An antibody Fv against a Lactobacillaceae HTH hxlR-type protein

The starting design was an antibody Fv that sat across helices and loops of an HTH hxlR-type domain-containing protein from Lactobacillaceae, with both chains meeting at the target's C-terminal tail. Nothing was assayed; all structures and effects on binding are a model's predictions.

Target, possibly one domain of the protein: MYENEFDATMQLIRGKWKIRLIYELDSNPHSRFNNLQRNLKTITHKILAEQIQQMIDDNLVERHDFHEQPLHVEYNLTKKGKSLVPVVDVICDWGLENIDHLKLRETLCN

Starting design: VH: EVQLVESGGGLVQPKGSLKLSCAASGFTFDYTRMNWVRQAPGKGLEWVARITVFLNRAVTYYADSVKDRFTISRDDSQSMLYLQMNNLKTEDTAMYYCVRNRFNYWGQGTSVTVSS VL: DIQMTQSPASLSASVGETVTITCRASGNILNGLAWFQQKQGKSPQLLVYNANNLKDGVPSRFSGSGSGTQYSLKINSLQPEDFGSYYCQHKLEPPFTFGGGTKLEIK

This is the structural model for those sequences.
């Protein structure tokens, strides 16, 4: 039970990594775990695994095991996950317009 | 699979008009930021225009070289992006590319030639 | 508006060599920089985004680096399929201007 729509939505995307992962998977469909970890730079293997599993449980990410040797697993946004991309875009555009660029280490919006 | 297919290019005289189209598939087009980028023959890439949606309104951006002459628009029900080009000049001669969001997917381009 | 100065404009190198292409922005672009490859007669293809993130499927011999106003694309052990034109682009905010391009020709 959620208090409201904001509560429900924020629980799906809250935290340091979930919005970043939505953007990464939108940019790189069929991503491998190690590629996601590399492109997020500072995320640990353990944290990435936990974030991905939470997003799978929330039906934002799907995992595809190709049952090969060596192991071949790919990750994609689900239809629900893809529908969040425009929402994240709006958040990013607002931030870029309203946050002093001198307070940003990097821009990820475009 | 993401696909972007441009059409509507051709030969047009200076001061003429032309409307380019881009058919999009393989992703959620609604509210996705879209761009046009052009490349004059033998020259580099030039960003032309962007359309996004903010607060249920289309928000558009244009390069100075095309401002007030070109209009970017979209029809989300048909997953179509458009570029209306008016008062065309010879320097508008280029290949025009439809480009998704953060420039990660490009169409094959449609050729526009402005010549008398 | 941010202007992008790309160098060199053209470059000739042999298969197996390592080359570096540079881009300078007229102001801080906060690592909002992309590199594109364009083969003759084809659409541009994204290689690197956010200055040093490889697009999926891009060989690891490509790497991006830099920060602030200065950025580079390095190609180790050039292969025949690497020849073509390369462009940088800043992605801070519109207008999203491109560098002038580098034509990479194989000797």
């Amino acid at each position: 039970m959620y208090e409201n729509e904001f509560d429900a939505t924020m629980q799906l995307i809250r935290g340091k990594w979930k919005i970043r992962l939505i953007y990464e998977l939108d940019s790189n469909p069929h991503s491998r775990f190690n590629n996601l970890q590399r492109n997020l730079k500072t995320i640990t293997h353990k944290i990435l695994a936990e974030q991905i599993q939470q997003m799978i449980d929330d039906n934002l990410v799907e995992r595809h095991d190709f049952h090969e040797q060596p192991l071949h697993v790919e990750y994609n946004l689900t239809k629900k996950g893809k529908s969040l991309v425009p929402v994240v875009d709006v958040i990013c555009d607002w931030g870029l317009e309203n946050i002093d660029h001198l307070k940003l280490r990097e821009t990820l919006c475009n | 699979e993401v696909q972007l297919v441009e059409s509507g290019g051709g030969l047009v005289q200076p001061k003429g008009s032309l409307k380019l189209s881009c058919a999009a598939s393989g992703f959620t087009f609604d509210y996705t930021r879209m761009n046009w980028v052009r490349q004059a023959p033998g020259k580099g890439l030039e960003w032309v225009a962007r359309i996004t949606v903010f607060l249920n309104r289309a928000v558009t951006y244009y390069a100075d070289s095309v401002k007030d002459r070109f209009t970017i628009s979209r029809d989300d029900s048909q997953s179509m992006l458009y570029l209306q080009m008016n008062n065309l000049k010879t320097e508008d001669t280029a290949m025009y590319y439809c480009v998704r969001n953060r420039f990660n997917y490009w169409g094959q381009g449609t050729s526009v030639t402005v010549s008398s | 508006d941010i202007q992008m100065t790309q160098s060199p404009a053209s470059l000739s190198a042999s298969v197996g060599e390592t080359v570096t292409i540079t881009c300078r922005a007229s102001g801080n672009i906060l690592n909002g920089l992309a590199w594109f490859q364009q083969k003759q007669g084809k659409s541009p293809q994204l290689l690197v985004y956010n200055a040093n993130n490889l697009k999926d499927g891009v060989p690891s011999r490509f790497s991006g680096s830099g920060s602030g106003t200065q950025y580079s694309l390095k190609i180790n052990s050039l292969q025949p399929e690497d020849f073509g034109s390369y462009y940088c682009q800043h992605k801070l905010e519109p207008p999203f201007t491109f560098g002038g391009g580098t034509k990479l020709e194989i000797k």

Numbering is sequential along each chain. Heavy-chain R33, R100 and R102 paired with an acidic patch formed by target D26, D89 and D93. Light-chain Y49 and CDR-L2 covered target residues between E24 and K41, while light-chain L30 and CDR-L3 held the stretch from target H101 to N110. Each candidate was made from the best design so far, the template, and compared with it.

Light-chain N53K/K91L was predicted to leave binding about the same and was not kept. In CDR-L2, K53 traded hydrogen bonds to target N39 and K41 for a salt bridge with E24, perhaps offset by the like charge of target R20 nearby. In CDR-L3, L91 still rested against target N110.

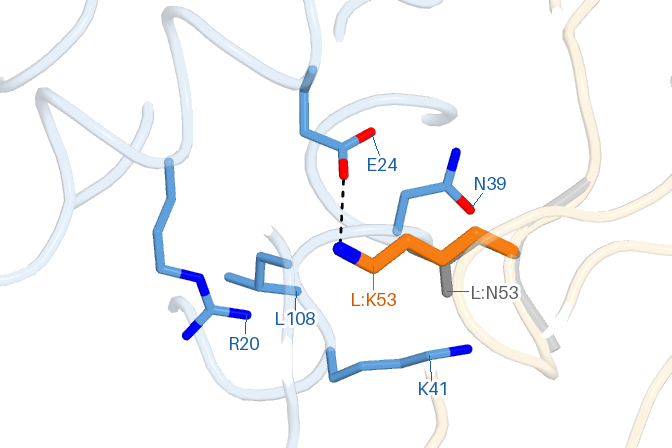
Light-chain N53K near target R20, E24, N39 and K41, with the old side chain gray, the new one orange and target residues blue. The close-ups each come from a single predicted structure, whose polar contacts are dashed; the discussion ignores those that don't recur across predictions.

Heavy-chain D30S made no appreciable difference to predicted binding, and the template stood. Either side chain at this CDR-H1 position only grazed target P86.

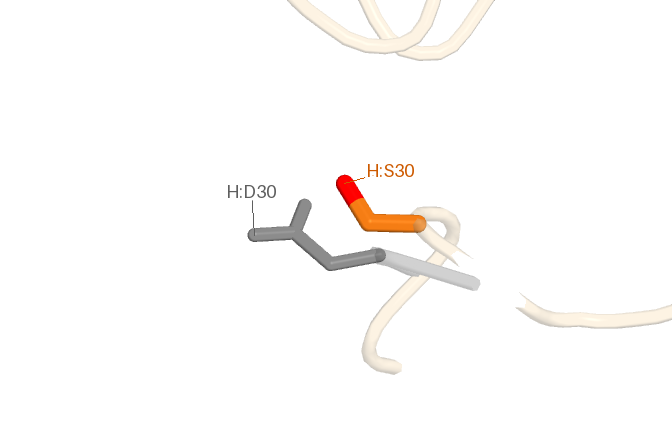
Heavy-chain D30S, with no target residue close enough to draw.

Light-chain L30V/G32K, in CDR-L1, was predicted to diminish binding sharply and was dropped. L30 had nestled against target H101, L104, E106 and T107, while G32 skimmed T107. Valine has less reach and lysine may have lacked room, but the candidate could not be placed reliably, so neither idea could be checked.

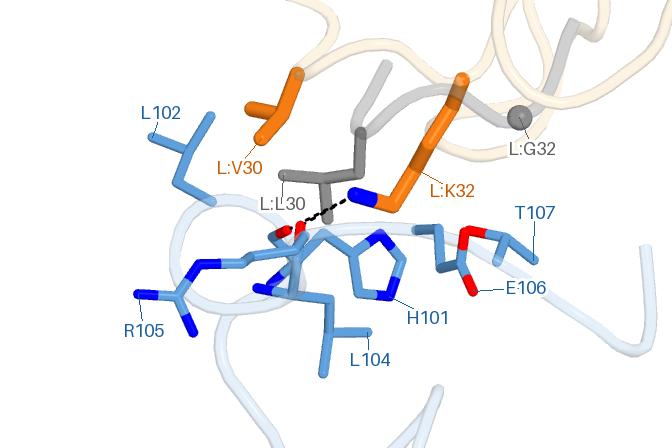
Light-chain L30V/G32K with target H101, L104, E106 and T107.

Heavy-chain V53T was predicted to boost binding and became the template. The CDR-H2 valine had scarcely reached target V90, whereas threonine hydrogen-bonded to target D93. Offering that carboxylate a hydroxyl without added bulk probably explained the gain. Heavy-chain Y31 also settled against target V90.

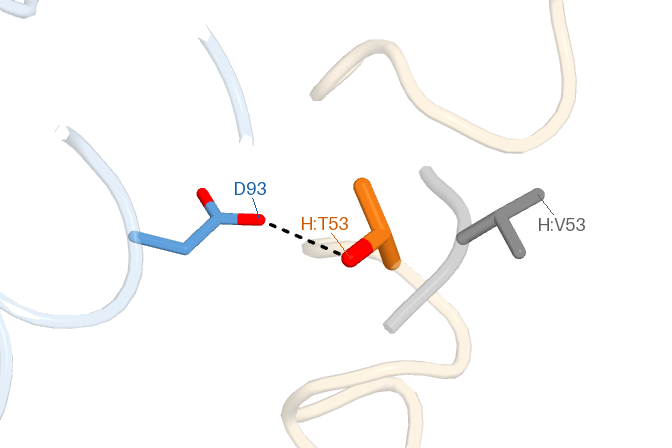
Heavy-chain V53T with target D93.

Heavy-chain F103A with light-chain L92F was predicted to diminish binding and was set aside. In CDR-H3, F103 had hardly met the target, and alanine lay against target S27. In CDR-L3, phenylalanine kept leucine's contacts with target H101 and N110 but lost T107. That loss, or weaker support for CDR-H3 without its ring, could have been responsible.

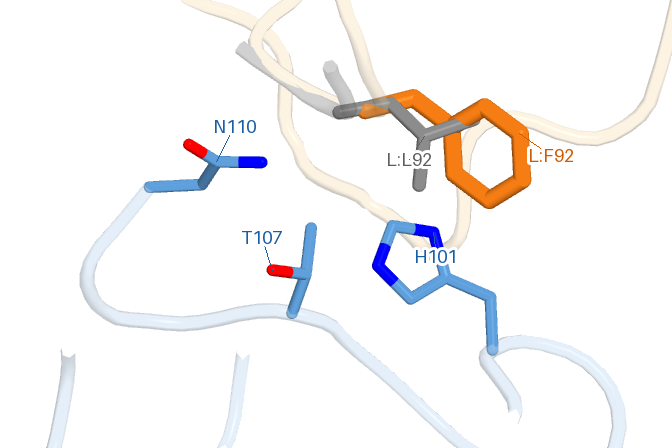
Light-chain L92F with target H101, T107 and N110.

With light-chain D56E/K91T, predicted binding held level, and neither change was kept. The longer E56 in CDR-L2 reached target S31, R32 and N35, while position 91 exchanged packing against target N110 for a backbone hydrogen bond. The broader contact brought no evident benefit.

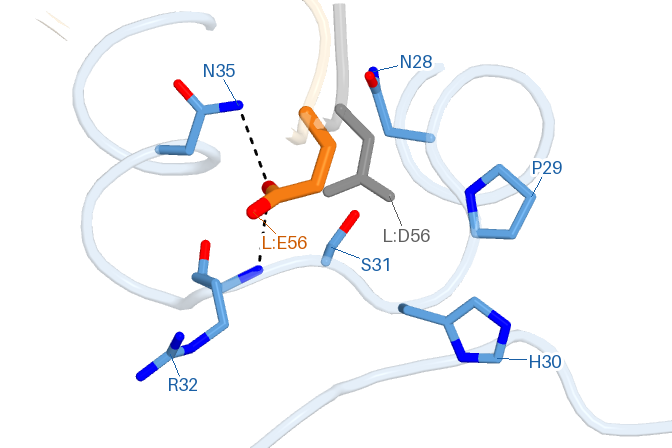
Light-chain D56E with target N28, S31, R32 and N35.

Heavy-chain Y31I/T53F was predicted to diminish binding, so the template stayed. In CDR-H1, isoleucine kept tyrosine's contact with target P86 but lost V90, and F53 had no hydroxyl for target D93. Losing that hydrogen bond fitted the earlier gain from threonine, though either change could have contributed.

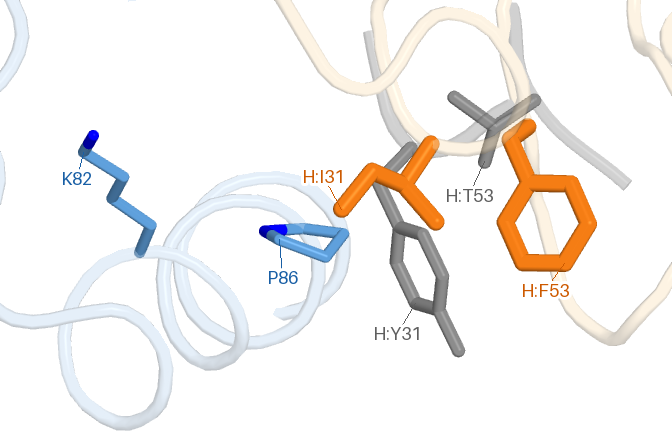
Heavy-chain Y31I/T53F with target K82 and P86, the old binder laid onto the new pose.

Heavy-chain R100H was predicted to diminish binding and was discarded. The CDR-H3 arginine had formed a salt bridge with target D26. Histidine, shorter and mostly neutral, found no lasting partner, suggesting that reach and charge mattered in this template.

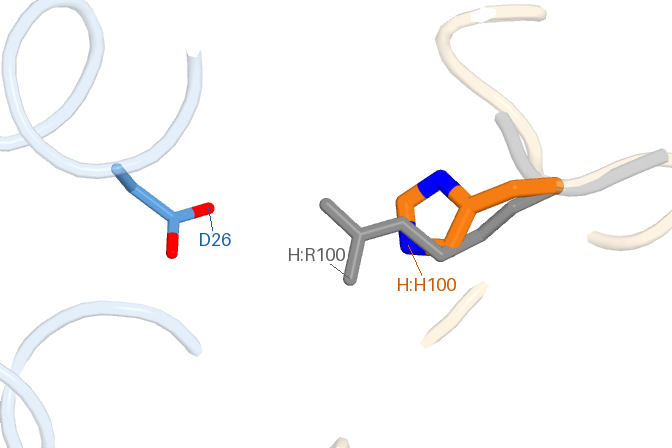
Heavy-chain R100H with target D26.

Light-chain L54Y was predicted to boost binding and was carried forward. The CDR-L2 leucine had offered only a backbone hydrogen bond to target N39. Tyrosine kept it, added a backbone bond to target N35 and lay against R38. Aromatic rings pair well with arginine's flat, charged end, a plausible source of the gain.

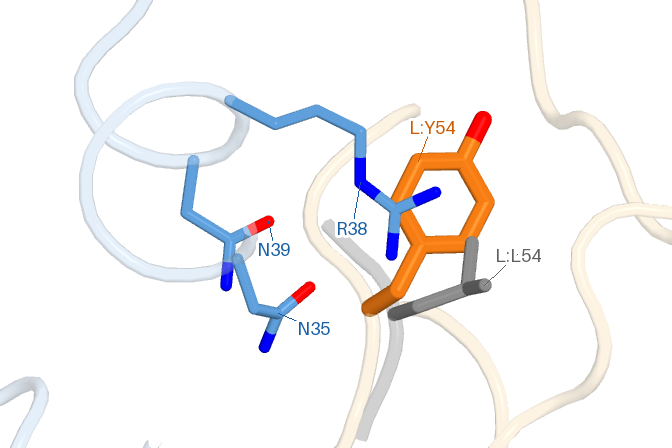
Light-chain L54Y with target N35, R38 and N39.

Heavy-chain T28E/Y31F, in CDR-H1, was predicted to boost binding, and both changes entered the template. Position 28 left target P86 for a salt bridge with K82. The ring at 31 shifted from target P86 and V90 to K82, S83 and P86. Charge pairing and a closer fit along this helix may both have helped, but neither change was tried alone.

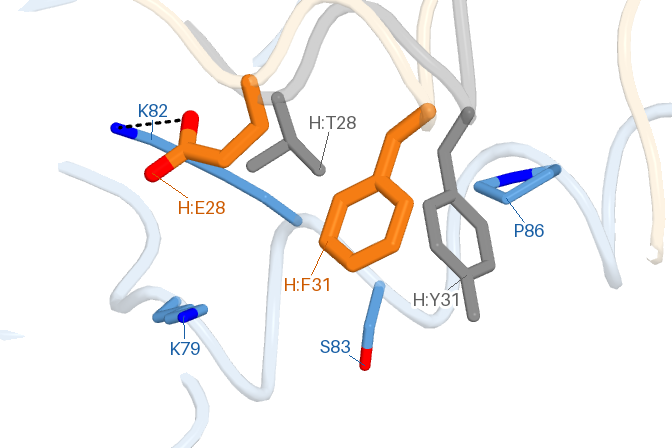
Heavy-chain T28E/Y31F with target K79, K82, S83 and P86, the old binder laid onto the new pose.

Heavy-chain F54V with light-chain K55M was predicted to boost binding and was adopted. In CDR-L2, methionine rested against target N28, which lysine had only brushed. In CDR-H2, valine gave up the ring's contacts with target P86, V87 and V90, and heavy-chain L55 moved onto P86. Heavy-chain R33 gained hydrogen bonds to the target's tail, but its salt bridge to D93 went, as did that of heavy-chain R100 to D26. These mixed contacts did not readily explain the gain.

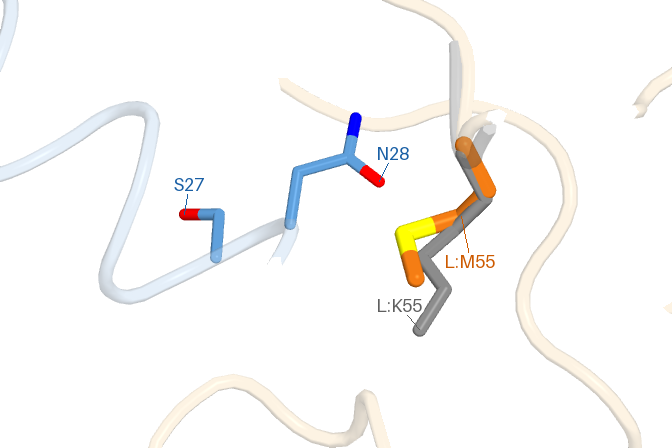
Light-chain K55M with target S27 and N28.

Heavy-chain N56E with light-chain D56V left predicted binding essentially unchanged and was not retained. In CDR-H2, glutamate lost asparagine's hydrogen bond to target P86 and touched V90, close to the like charges of target D89 and D93. Light-chain V56 kept the backbone bond to target N28 but lost R32 and N35. Restored salt bridges from heavy-chain E28 and R33 may have compensated.

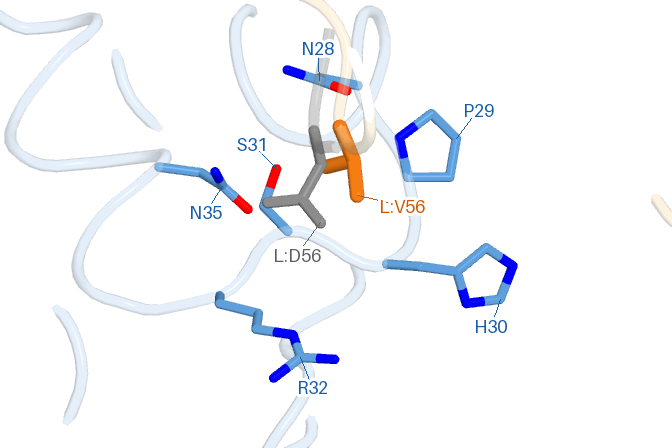
Light-chain D56V with target N28, S31, R32 and N35.

Light-chain Y49P was predicted to diminish binding greatly and was rejected. Although a framework residue, the tyrosine had hydrogen-bonded to target E24, N28 and N39 and leaned on E24 and S27. Proline held none of these contacts and, lacking a backbone amide hydrogen, may also have disturbed the strand leading into CDR-L2.

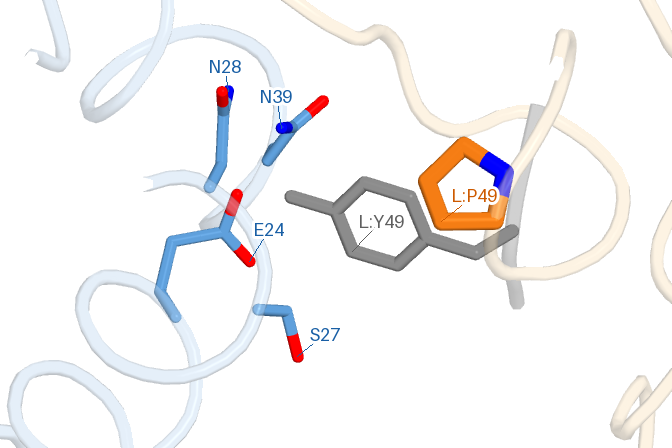
Light-chain Y49P with target E24, S27, N28 and N39.

Together, heavy-chain N56Y and light-chain D56L were predicted to diminish binding, and neither was kept. Tyrosine spread over target P86, V87 and V90 but lost the hydrogen bond to the P86 backbone. Leucine met target H30 in place of S31, R32 and N35. Similar hydrogen-bond losses had been tolerated with glutamate and valine, so bulk or shape was perhaps the problem.

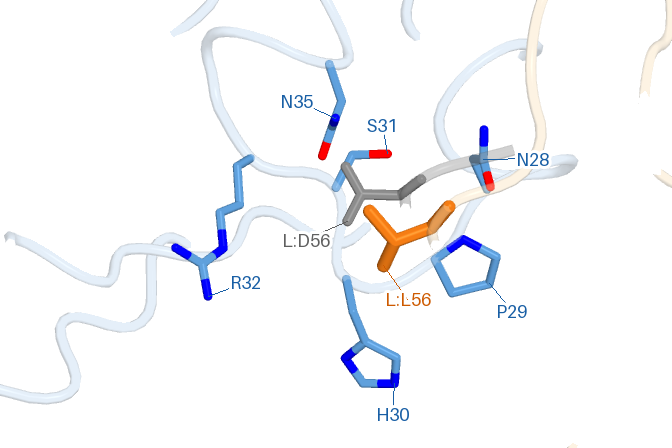
Light-chain D56L with target N28, H30, S31, R32 and N35.

Light-chain Y54F was neutral for predicted binding, and tyrosine stayed. Phenylalanine preserved the contact with target R38 and the backbone bonds to N28, N35 and N39. The earlier gain over leucine therefore seemed to come from the ring, with the hydroxyl dispensable.

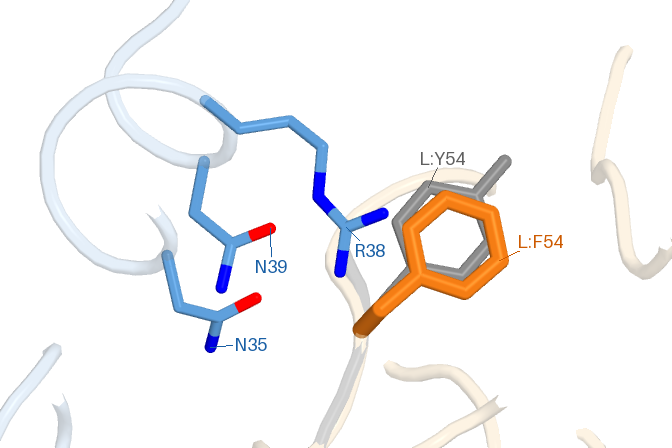
Light-chain Y54F with target N35, R38 and N39.

With light-chain N53D, predicted binding hardly moved, and the template stood. Aspartate replaced asparagine's hydrogen bonds with a salt bridge to target K41 but sat near the like charge of target E24. This mirrored the lysine tried earlier: among mixed charges, either sign apparently met both attraction and repulsion.

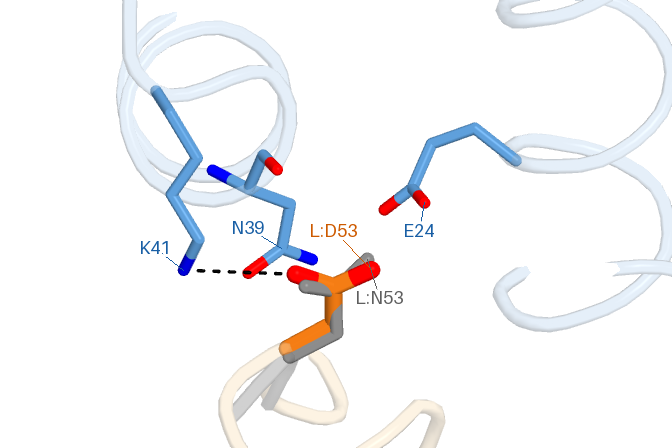
Light-chain N53D with target E24, N39 and K41.

Heavy-chain R102L with light-chain N53Q was predicted to diminish binding severely and was dropped. In CDR-H3, R102 had linked two parts of the target, salt-bridging D26 and hydrogen-bonding to the backbone of L108 and C109. Leucine retained only some of the packing. Light-chain Q53 lost target K41 but kept its other contacts, making the arginine the likelier cause.

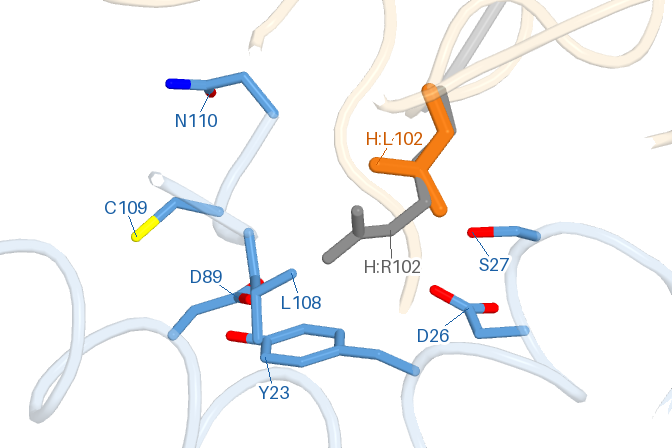
Heavy-chain R102L with target Y23, D26, S27, L108, C109 and N110.

Heavy-chain R102Q with light-chain L30N was predicted to diminish binding steeply and was not kept. Glutamine hydrogen-bonded to target D26 but lost the salt bridge and the bonds to the tail's backbone. Light-chain N30 replaced packing against target H101 and L104 with hydrogen bonds. Both positions had figured in earlier large losses, so the cost could not be assigned to one.

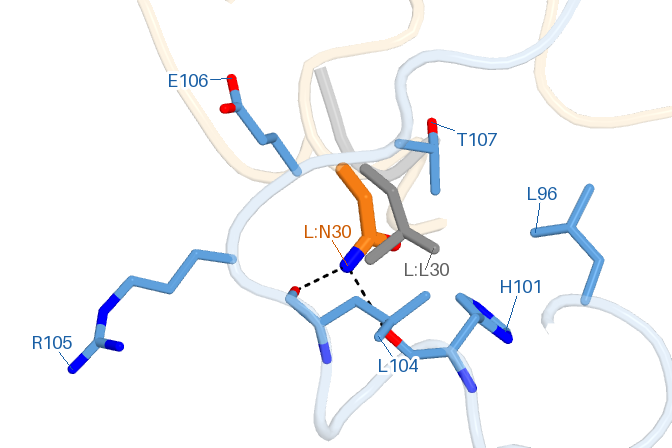
Light-chain L30N with target H101, L104, E106 and T107.

The best design overall carried heavy-chain T28E/Y31F/V53T/F54V and light-chain L54Y/K55M. Together these were predicted to boost binding greatly over the start, with a confidently modelled interface.

Final design: VH: EVQLVESGGGLVQPKGSLKLSCAASGFEFDFTRMNWVRQAPGKGLEWVARITTVLNRAVTYYADSVKDRFTISRDDSQSMLYLQMNNLKTEDTAMYYCVRNRFNYWGQGTSVTVSS VL: DIQMTQSPASLSASVGETVTITCRASGNILNGLAWFQQKQGKSPQLLVYNANNYMDGVPSRFSGSGSGTQYSLKINSLQPEDFGSYYCQHKLEPPFTFGGGTKLEIK

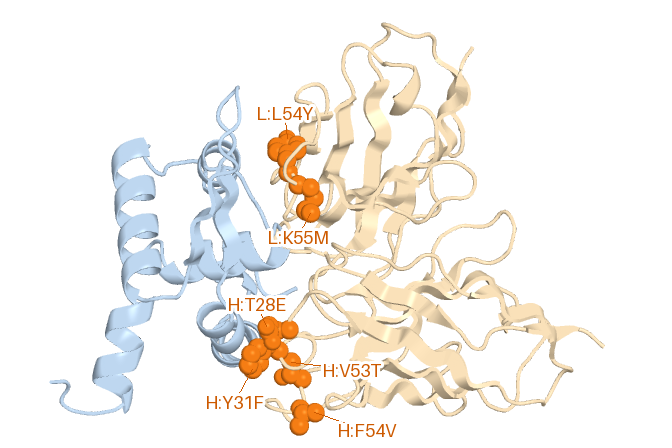
The final complex, with the target pale blue, the binder pale orange and side chains that differ from the start as orange spheres.

The predictions favored keeping heavy-chain R102 between target D26 and the tail, light-chain Y49 against target E24, N28 and N39, and a leucine at light-chain 30 beside target H101 and L104. Of these, only Y49 was changed alone. Arginine was also preferred to histidine at heavy-chain 100, although its salt bridge did not persist.

Predicted gains came from a small hydroxyl-bearing residue at heavy-chain 53, near target D93, and an aromatic ring at light-chain 54, against target R38. Heavy-chain glutamate 28 with phenylalanine 31, along the helix bearing target K82, was favored as a pair, as was heavy-chain valine 54 with light-chain methionine 55. Charge at light-chain 53 brought no apparent advantage. The predictions argued against proline at light-chain 49, and against combinations that removed the charge at heavy-chain 102, replaced light-chain L30, or put bulky, largely nonpolar side chains at position 56 of both chains.